A lone tyrosine stands among the glutamates and hydrophobic side chains of a largely helical site on the target, a TIGR02646 family protein from Clostridium. The binder is a 73-residue helical miniprotein.

Target sequence: MHKVQRNKGPLKLLEKDKEWKDSFKLNPNLKPNWEEFSKTVVKRETIDMLEQMYKGCCCYCESKIKSTSYPEIEHFKPKSKYKKLCFEYNNLHYSCKRCNISKGSYYNEDMISPSDKNPEDYIKYIGEVAVSRENNKCGTIMIDLLKLNERSDLKEERIKYLSEFSKNYELLISAIEMVLNNKDSSDINIVKPFIINFIENVKLKSKHGESYCTMIKHNFLDKIDILMEVLEEVE

Starting binder: SNRELINRFRASAIESRQGFPEEKARIRSGDDSKSGQLAIARYKKDLLRELSGDSPFAKALMRFLDKEEKALA

All structures here are computed, and every effect reflects how a prediction rates the interface, with nothing measured. The tyrosine is target Y169. Binder helix 1 runs past it, while helices 3 and 4 lie around target L171, S174 and M178. Residues numbered up to 73 belong to the binder, and those above 100 to the target. Each candidate makes one or more swaps in the reference, the best design so far.

## Candidate 1: L5V, F20Y, P56I

Binder L5, in helix 1, rests against target L180, I226, E229 and V230. The loop residue F20 meets L162 and S166, and P56 in helix 4 meets I190. Predicted binding is weaker. V5 reaches E233 but loses L180 and I226, Y20 adds F220, and I56 keeps I190. The shorter valine may leave a hydrophobic gap, though the swaps cannot be judged separately.

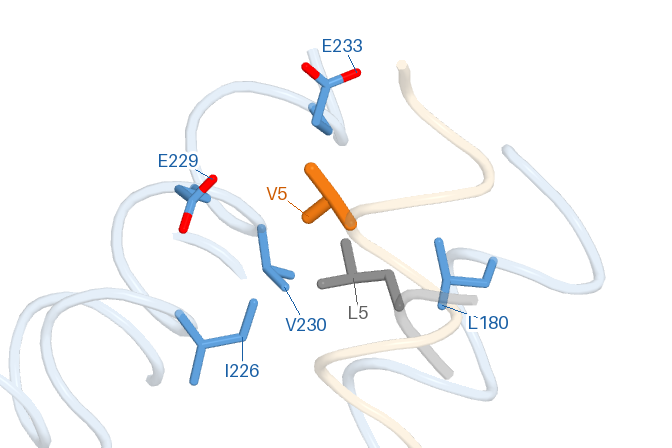
L5V with target L180, I226, E229, V230 and E233; in close-ups the old side chain is gray, the new one orange and target residues blue. These views use one predicted model apiece and draw its polar contacts as dashes; the text goes by what most predictions agree on, which may be fewer bonds.

## Candidate 2: A13N, L61Y, L65H

A13 in helix 1 touches target I173. In helix 4, L61 sits against L171, S174 and A175, and L65 grazes S174. The candidate comes out far behind in the prediction, with no reliable placement on the target. All three swaps add polarity, and a tyrosine may be too large for the space L61 occupies.

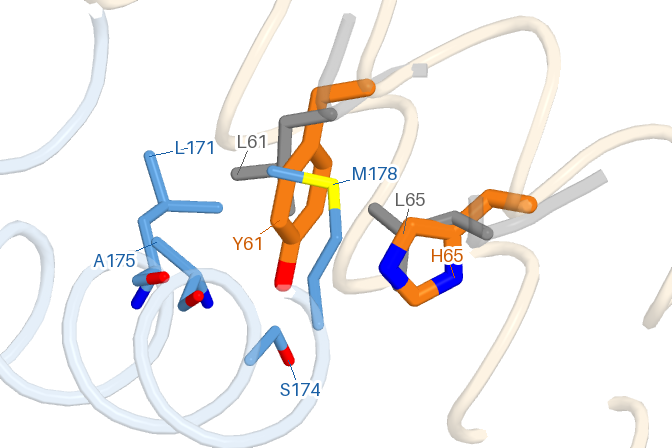
L61Y and L65H, overlaid on the reference pose, with target L171, S174, A175 and M178.

## Candidate 3: A13N, F20S, E50Q

A13 contacts target I173, F20 covers L162 and S166, and E50 in helix 3 forms a salt bridge with K167. Computed binding goes down. N13 keeps I173, touches Y169 and hydrogen bonds to E170, but S20 has no lasting contact and Q50 only brushes K167. Losing the ring and the charge pair plausibly outweighs the new bond.

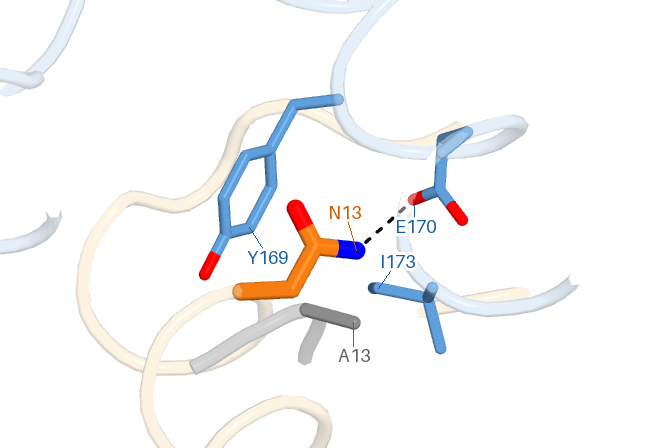
A13N with target Y169, E170 and I173.

## Candidate 4: F64A

The ring of F64, in helix 4, lies across target E177 and M178. This is a poorer predicted binder. A64 retains only M178, and binder R17 no longer rests against E170. As a single swap, it suggests that the ring is useful, probably by covering the methionine and the nonpolar stem of the glutamate.

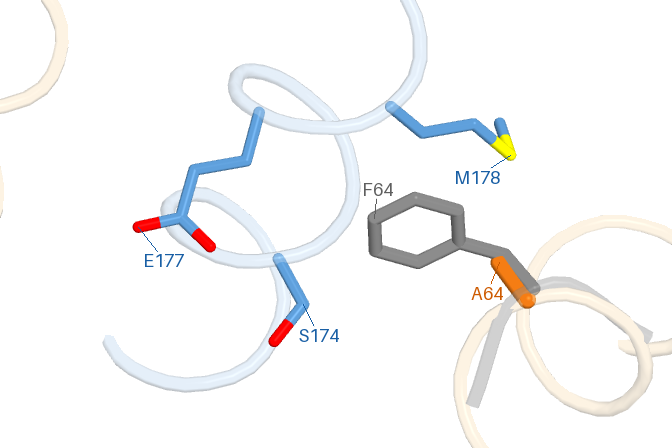
F64A with target S174, E177 and M178.

## Candidate 5: S12Q, Y43T, L61S

S12 in helix 1 touches and hydrogen bonds to target Y169. Y43 in helix 3 skims K167, and L61 contacts L171, S174 and A175. Predicted binding is much weaker, and the binder finds no dependable position. Serine may underfill the space at 61 and glutamine may crowd Y169, but neither is tested alone.

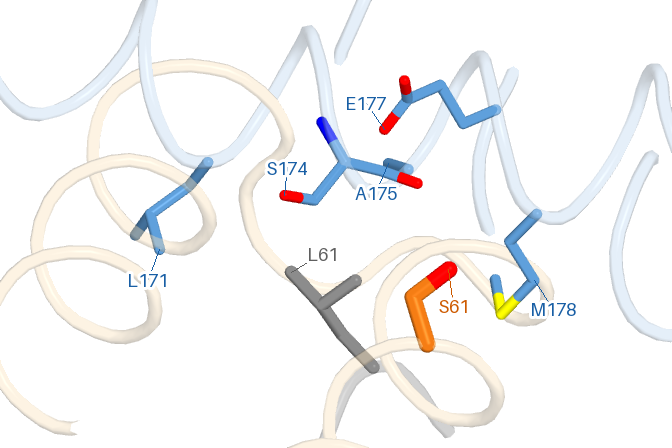
L61S, overlaid on the reference pose, with target L171, S174, A175, E177 and M178.

## Candidate 6: N2H, S16E, F20L

In helix 1, N2 touches target L180 and E233, while S16 makes only glancing contact with Y169, E170 and K223. F20 sits on L162 and S166. The candidate comes out behind in the prediction. H2 gains hydrogen bonds to K183 and E233, and E16 bonds to S166 and meets F220, but L20 loses L162 and hardly reaches S166. The new bonds may not repay the loss of the ring, or E16 may sit poorly near acidic E170.

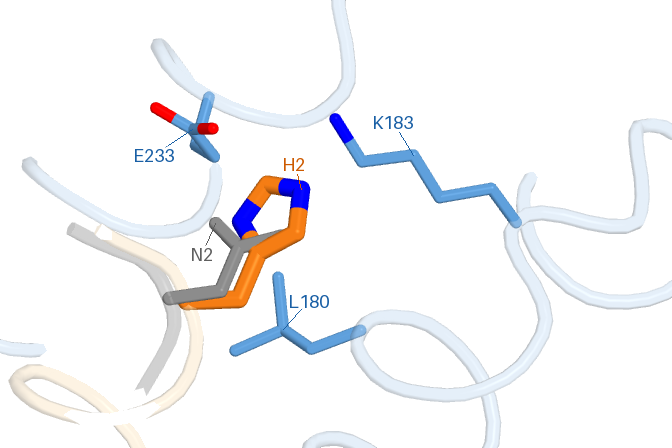
N2H with target L180, K183 and E233.

## Candidate 7: S16E, K44Q, F57L

S16 lies lightly against target Y169, E170 and K223, and K44 in helix 3 hydrogen bonds to S174. F57 in helix 4 nestles among A175, I190, V191 and F194. Computed binding drops sharply, leaving no trustworthy arrangement of the pair. Leucine may fill that hydrophobic patch less well, and the other swaps make the binder more negative near E170.

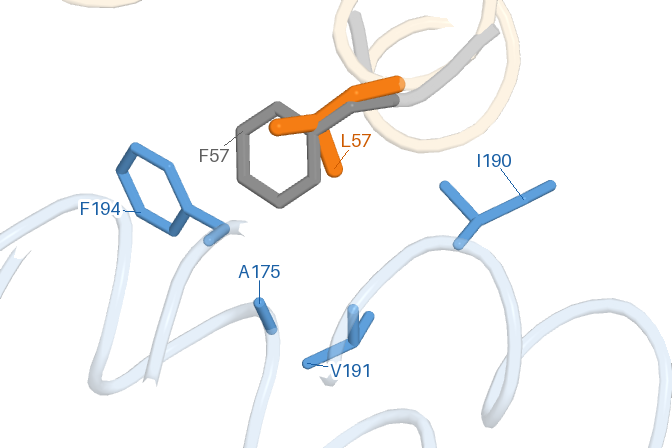
F57L, overlaid on the reference pose, with target A175, I190, V191 and F194.

## Candidate 8: L5F, F9Y, E15V

These swaps all fall in helix 1. L5 meets target L180, I226, E229 and V230, and F9 sits among I173, I176, I226, L227 and V230. E15 pairs with K223 but lies near the like charge of D222. The result is a far poorer predicted binder whose placement is uncertain. Extra bulk at 5 and a hydroxyl at 9 may overload this nonpolar groove, and valine cannot keep the salt bridge.

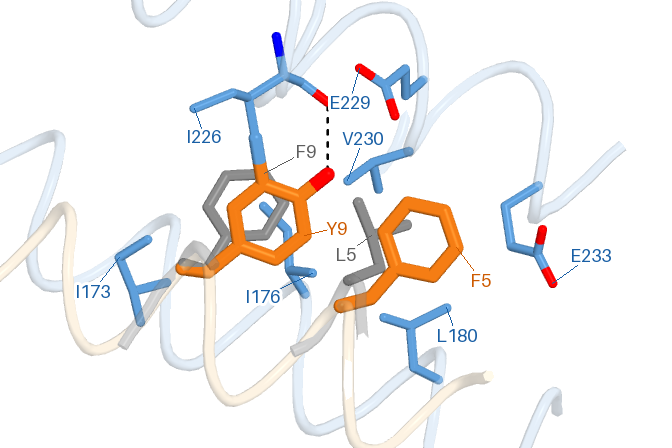
F9Y and L5F with target I173, I176, L180, I226, E229, V230 and E233.

## Candidate 9: F9L

F9 occupies the groove lined by target I173, I176, I226, L227 and V230. Predicted binding is stronger, and this candidate becomes the reference. L9 holds I173, I226 and V230 while giving up the rest. Elsewhere, binder A13 meets Y169, the backbone of Q18 bonds to S166 and I40 reaches E170, while L48, E50 and P56 lose contacts. The smaller side chain, still hydrophobic, may let helix 1 settle more comfortably.

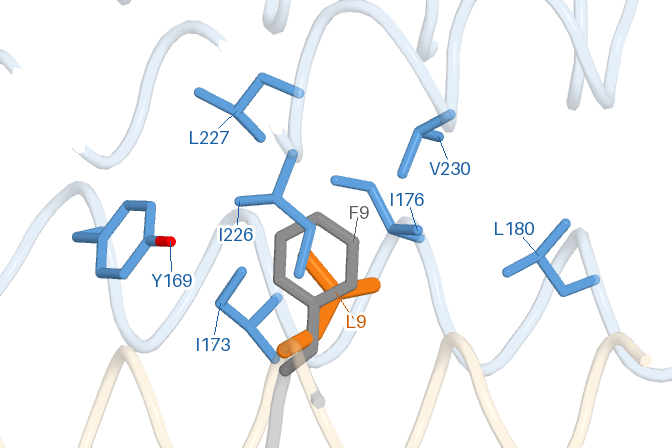
F9L with target Y169, I173, I176, L180, I226, L227 and V230.

## Candidate 10: L61W

In the new reference, L61 lies against target S174, A175 and M178. Computed binding falls steeply, and no convincing complex emerges. Tryptophan probably cannot fit so close to the target helix. Together with the tyrosine and serine candidates, this points to a need for a medium-sized nonpolar side chain.

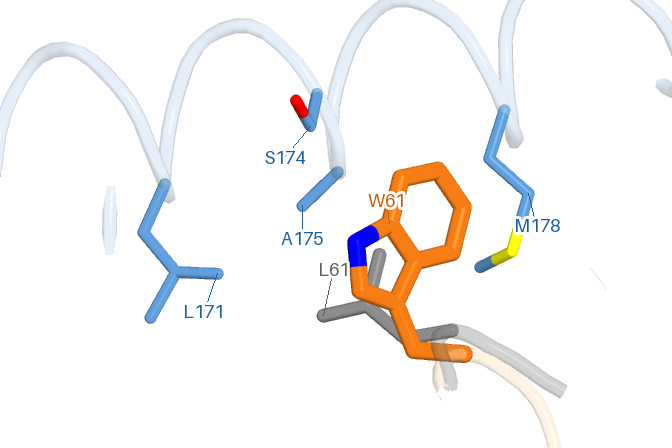
L61W, overlaid on the reference pose, with target L171, S174, A175 and M178.

## Candidate 11: E68L

E68 in helix 4 hydrogen bonds to target S174 and sits near the like charge of E177. The candidate ends up far behind in the prediction and cannot be placed reliably. Leucine removes the apparent repulsion, but also the hydrogen bond. The spot may need a polar residue, although the contacts hardly explain so large a loss.

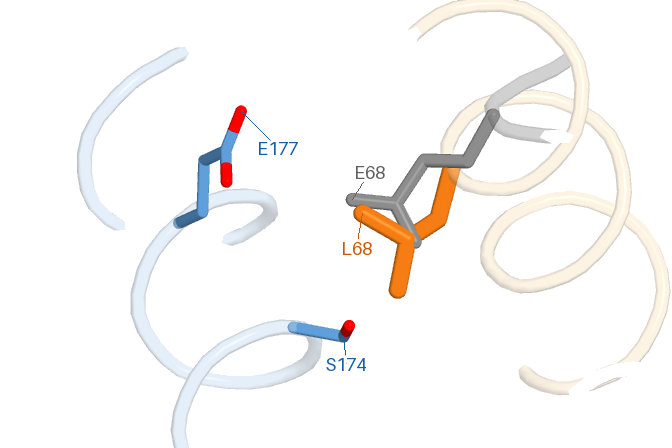
E68L, overlaid on the reference pose, with target S174 and E177.

## Candidate 12: R10K, R28E, F64R

R10 in helix 1 leans on target E177 and forms a salt bridge with it. R28 in helix 2 has no regular partner, and F64 covers S174, E177 and M178. This is a much poorer predicted binder. K10 keeps the bridge, R64 adds its own to E177 while touching M178, and E28 stays clear of the target. Binder L5 and R8 both slip off I226. An added charge pair seems unable to make up for the lost ring and the shifted helix 1 contacts.

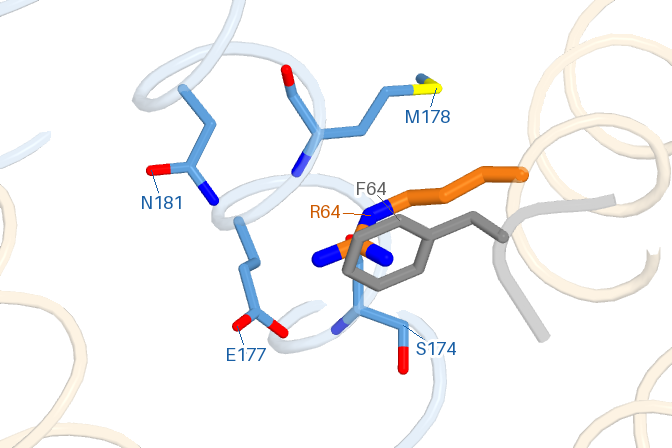
F64R with target S174, E177, M178 and N181.

## Candidate 13: R10Y, S12G, F64N

R10 pairs with target E177, S12 bonds to Y169 and touches K223, and F64 spans S174, E177 and M178. Predicted binding weakens greatly. Y10 meets I173 and trades the salt bridge for a hydrogen bond, G12 loses Y169, and N64 keeps only M178. Binder L5 also leaves I226, and L9 leaves V230. Several losses probably add up, with glycine perhaps loosening the helix as well.

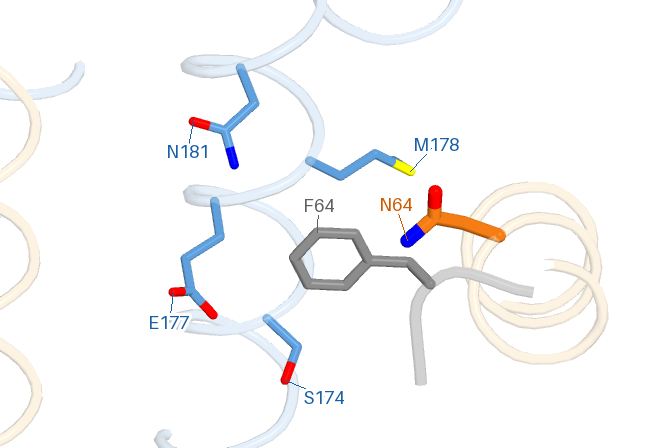
F64N with target S174, E177, M178 and N181.

## Candidate 14: A13H, G19D, K44H

A13 touches target Y169, and the backbone of G19, at the end of helix 1, bonds to S163. K44 lies along E170 and L171 and bonds to S174. Computed binding goes down a long way. The binder shifts: both histidines hydrogen bond to E170 and H44 keeps S174, but D19 loses contact, L5 leaves I226 and L9 leaves I173. Larger side chains at 13 or 19 may lever helix 1 out of its groove.

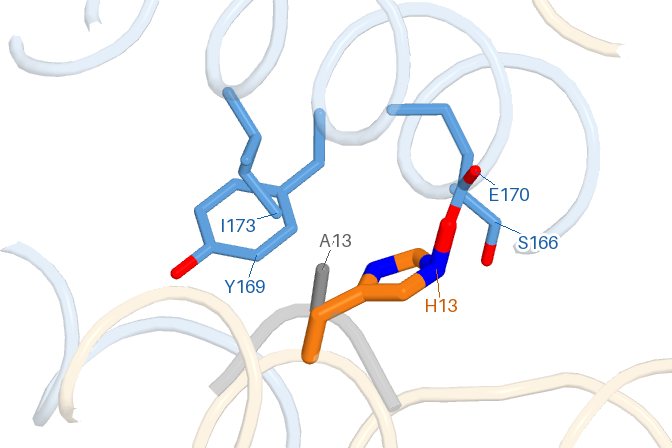
A13H with target S166, Y169, E170 and I173.

## Candidate 15: N2R, Q18R, K67R

N2 touches target L180 and hydrogen bonds to its backbone and to K183. Q18, late in helix 1, meets G127 and L162 and bonds to S166 through its backbone. K67 in helix 4 has no consistent contact. The candidate comes out ahead in the prediction and replaces the reference. R2 keeps the L180 contacts and forms a salt bridge with E233, R18 moves onto I126, and R67 stays free. Added positive charge may suit this glutamate-rich surface, but no single swap can take the credit.

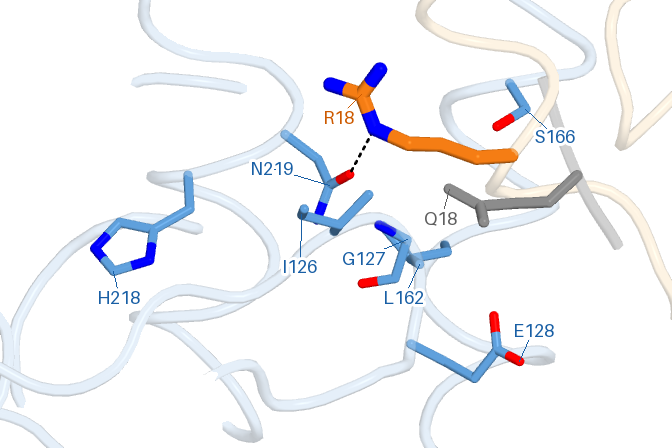
Q18R with target I126, G127, E128, L162, S166, H218 and N219.

## Candidate 16: L48M

L48 in helix 3 makes only faint contact with target L171. Predicted binding is far weaker, with no well-defined docking. So light a contact does not explain the result. The branched leucine may instead help hold the binder's own helices in place.

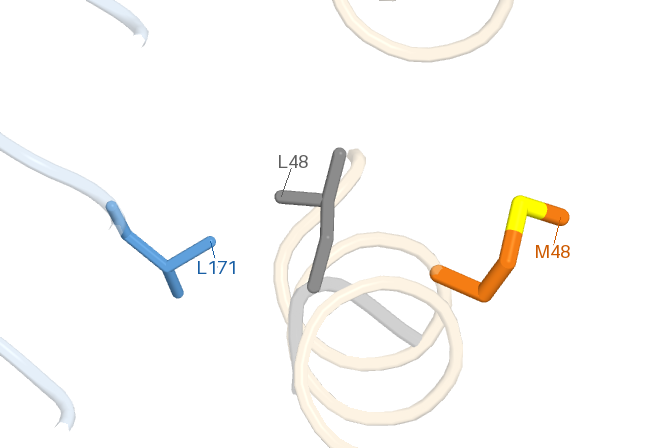
L48M, overlaid on the reference pose, with target L171.

## Candidate 17: R2K

R2 bonds to the backbone of target L180, rests against L180 and E233, and forms a salt bridge with E233. Computed binding is essentially unchanged, and the reference keeps R2. K2 still touches E233 but makes neither the backbone bond nor the bridge, so those particular interactions appear to contribute little.

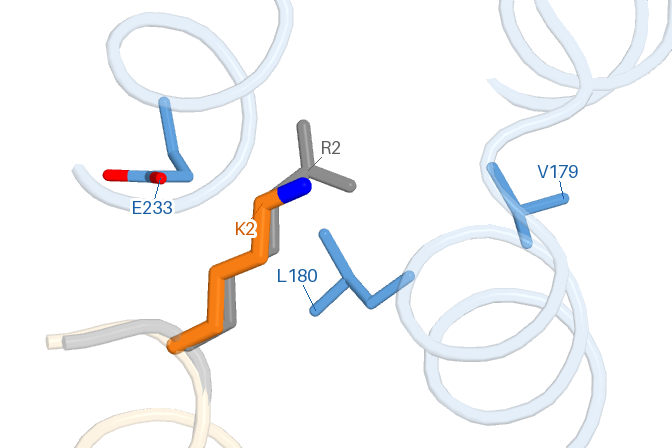
R2K with target V179, L180 and E233.

## Candidate 18: P56E, F64A, L65F

In helix 4, P56 now has no persistent contact, F64 covers target E177 and M178, and L65 just reaches S174. The candidate falls far behind in the prediction. F65 settles against L171 and S174, but A64 scarcely meets M178 and E56 finds no partner. Binder E22 also loses its salt bridge with K155 and its contact with I159. In this combination, a ring at 65 does not appear to replace the one at 64.

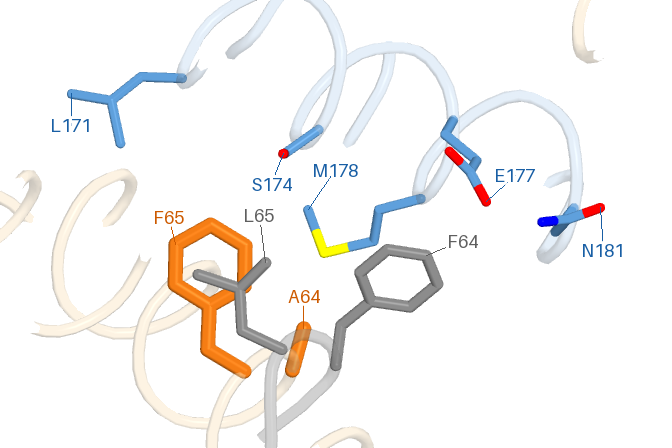
F64A and L65F with target L171, S174, E177, M178 and N181.

## What the target wants

The best design is candidate 15, which carries F9L, N2R, Q18R and K67R. It is a far better predicted binder than the start, and its interface is modelled with confidence.

Final binder: SRRELINRLRASAIESRRGFPEEKARIRSGDDSKSGQLAIARYKKDLLRELSGDSPFAKALMRFLDREEKALA

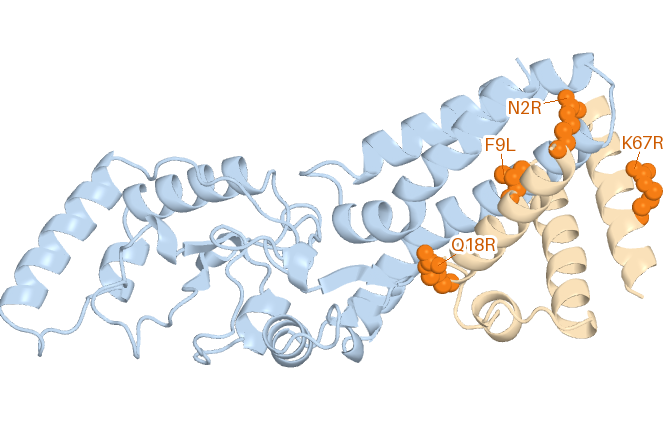
The whole final complex, with the target pale blue, the binder pale orange and side chains that differ from the start as orange spheres.

The predictions favor two hydrophobic anchors. In helix 1, binder L5 and L9 fill the groove formed by target I173, L180, I226 and V230, with leucine preferred over phenylalanine at 9. In helix 4, F57, L61 and F64 cover the surface around A175, M178 and I190. Single swaps support the ring at 64 over alanine and leucine at 61 over tryptophan. Support for L5, F57 and the loop's F20 comes only from combined swaps, as does the case for small residues at 12, 13 and 19, near target Y169 and S163.

Around these anchors, the favored design sets basic side chains against the target's glutamates: R8 with E229, R10 with E177, R17 and K44 with E170, and R28 with E128. Arginine and lysine do about equally well at 2. Binder E68 and L48 are best kept, though their contacts look unfavorable or slight. The predictions argue against crowding either anchor, and against trading hydrophobic cover for extra hydrogen bonds or salt bridges.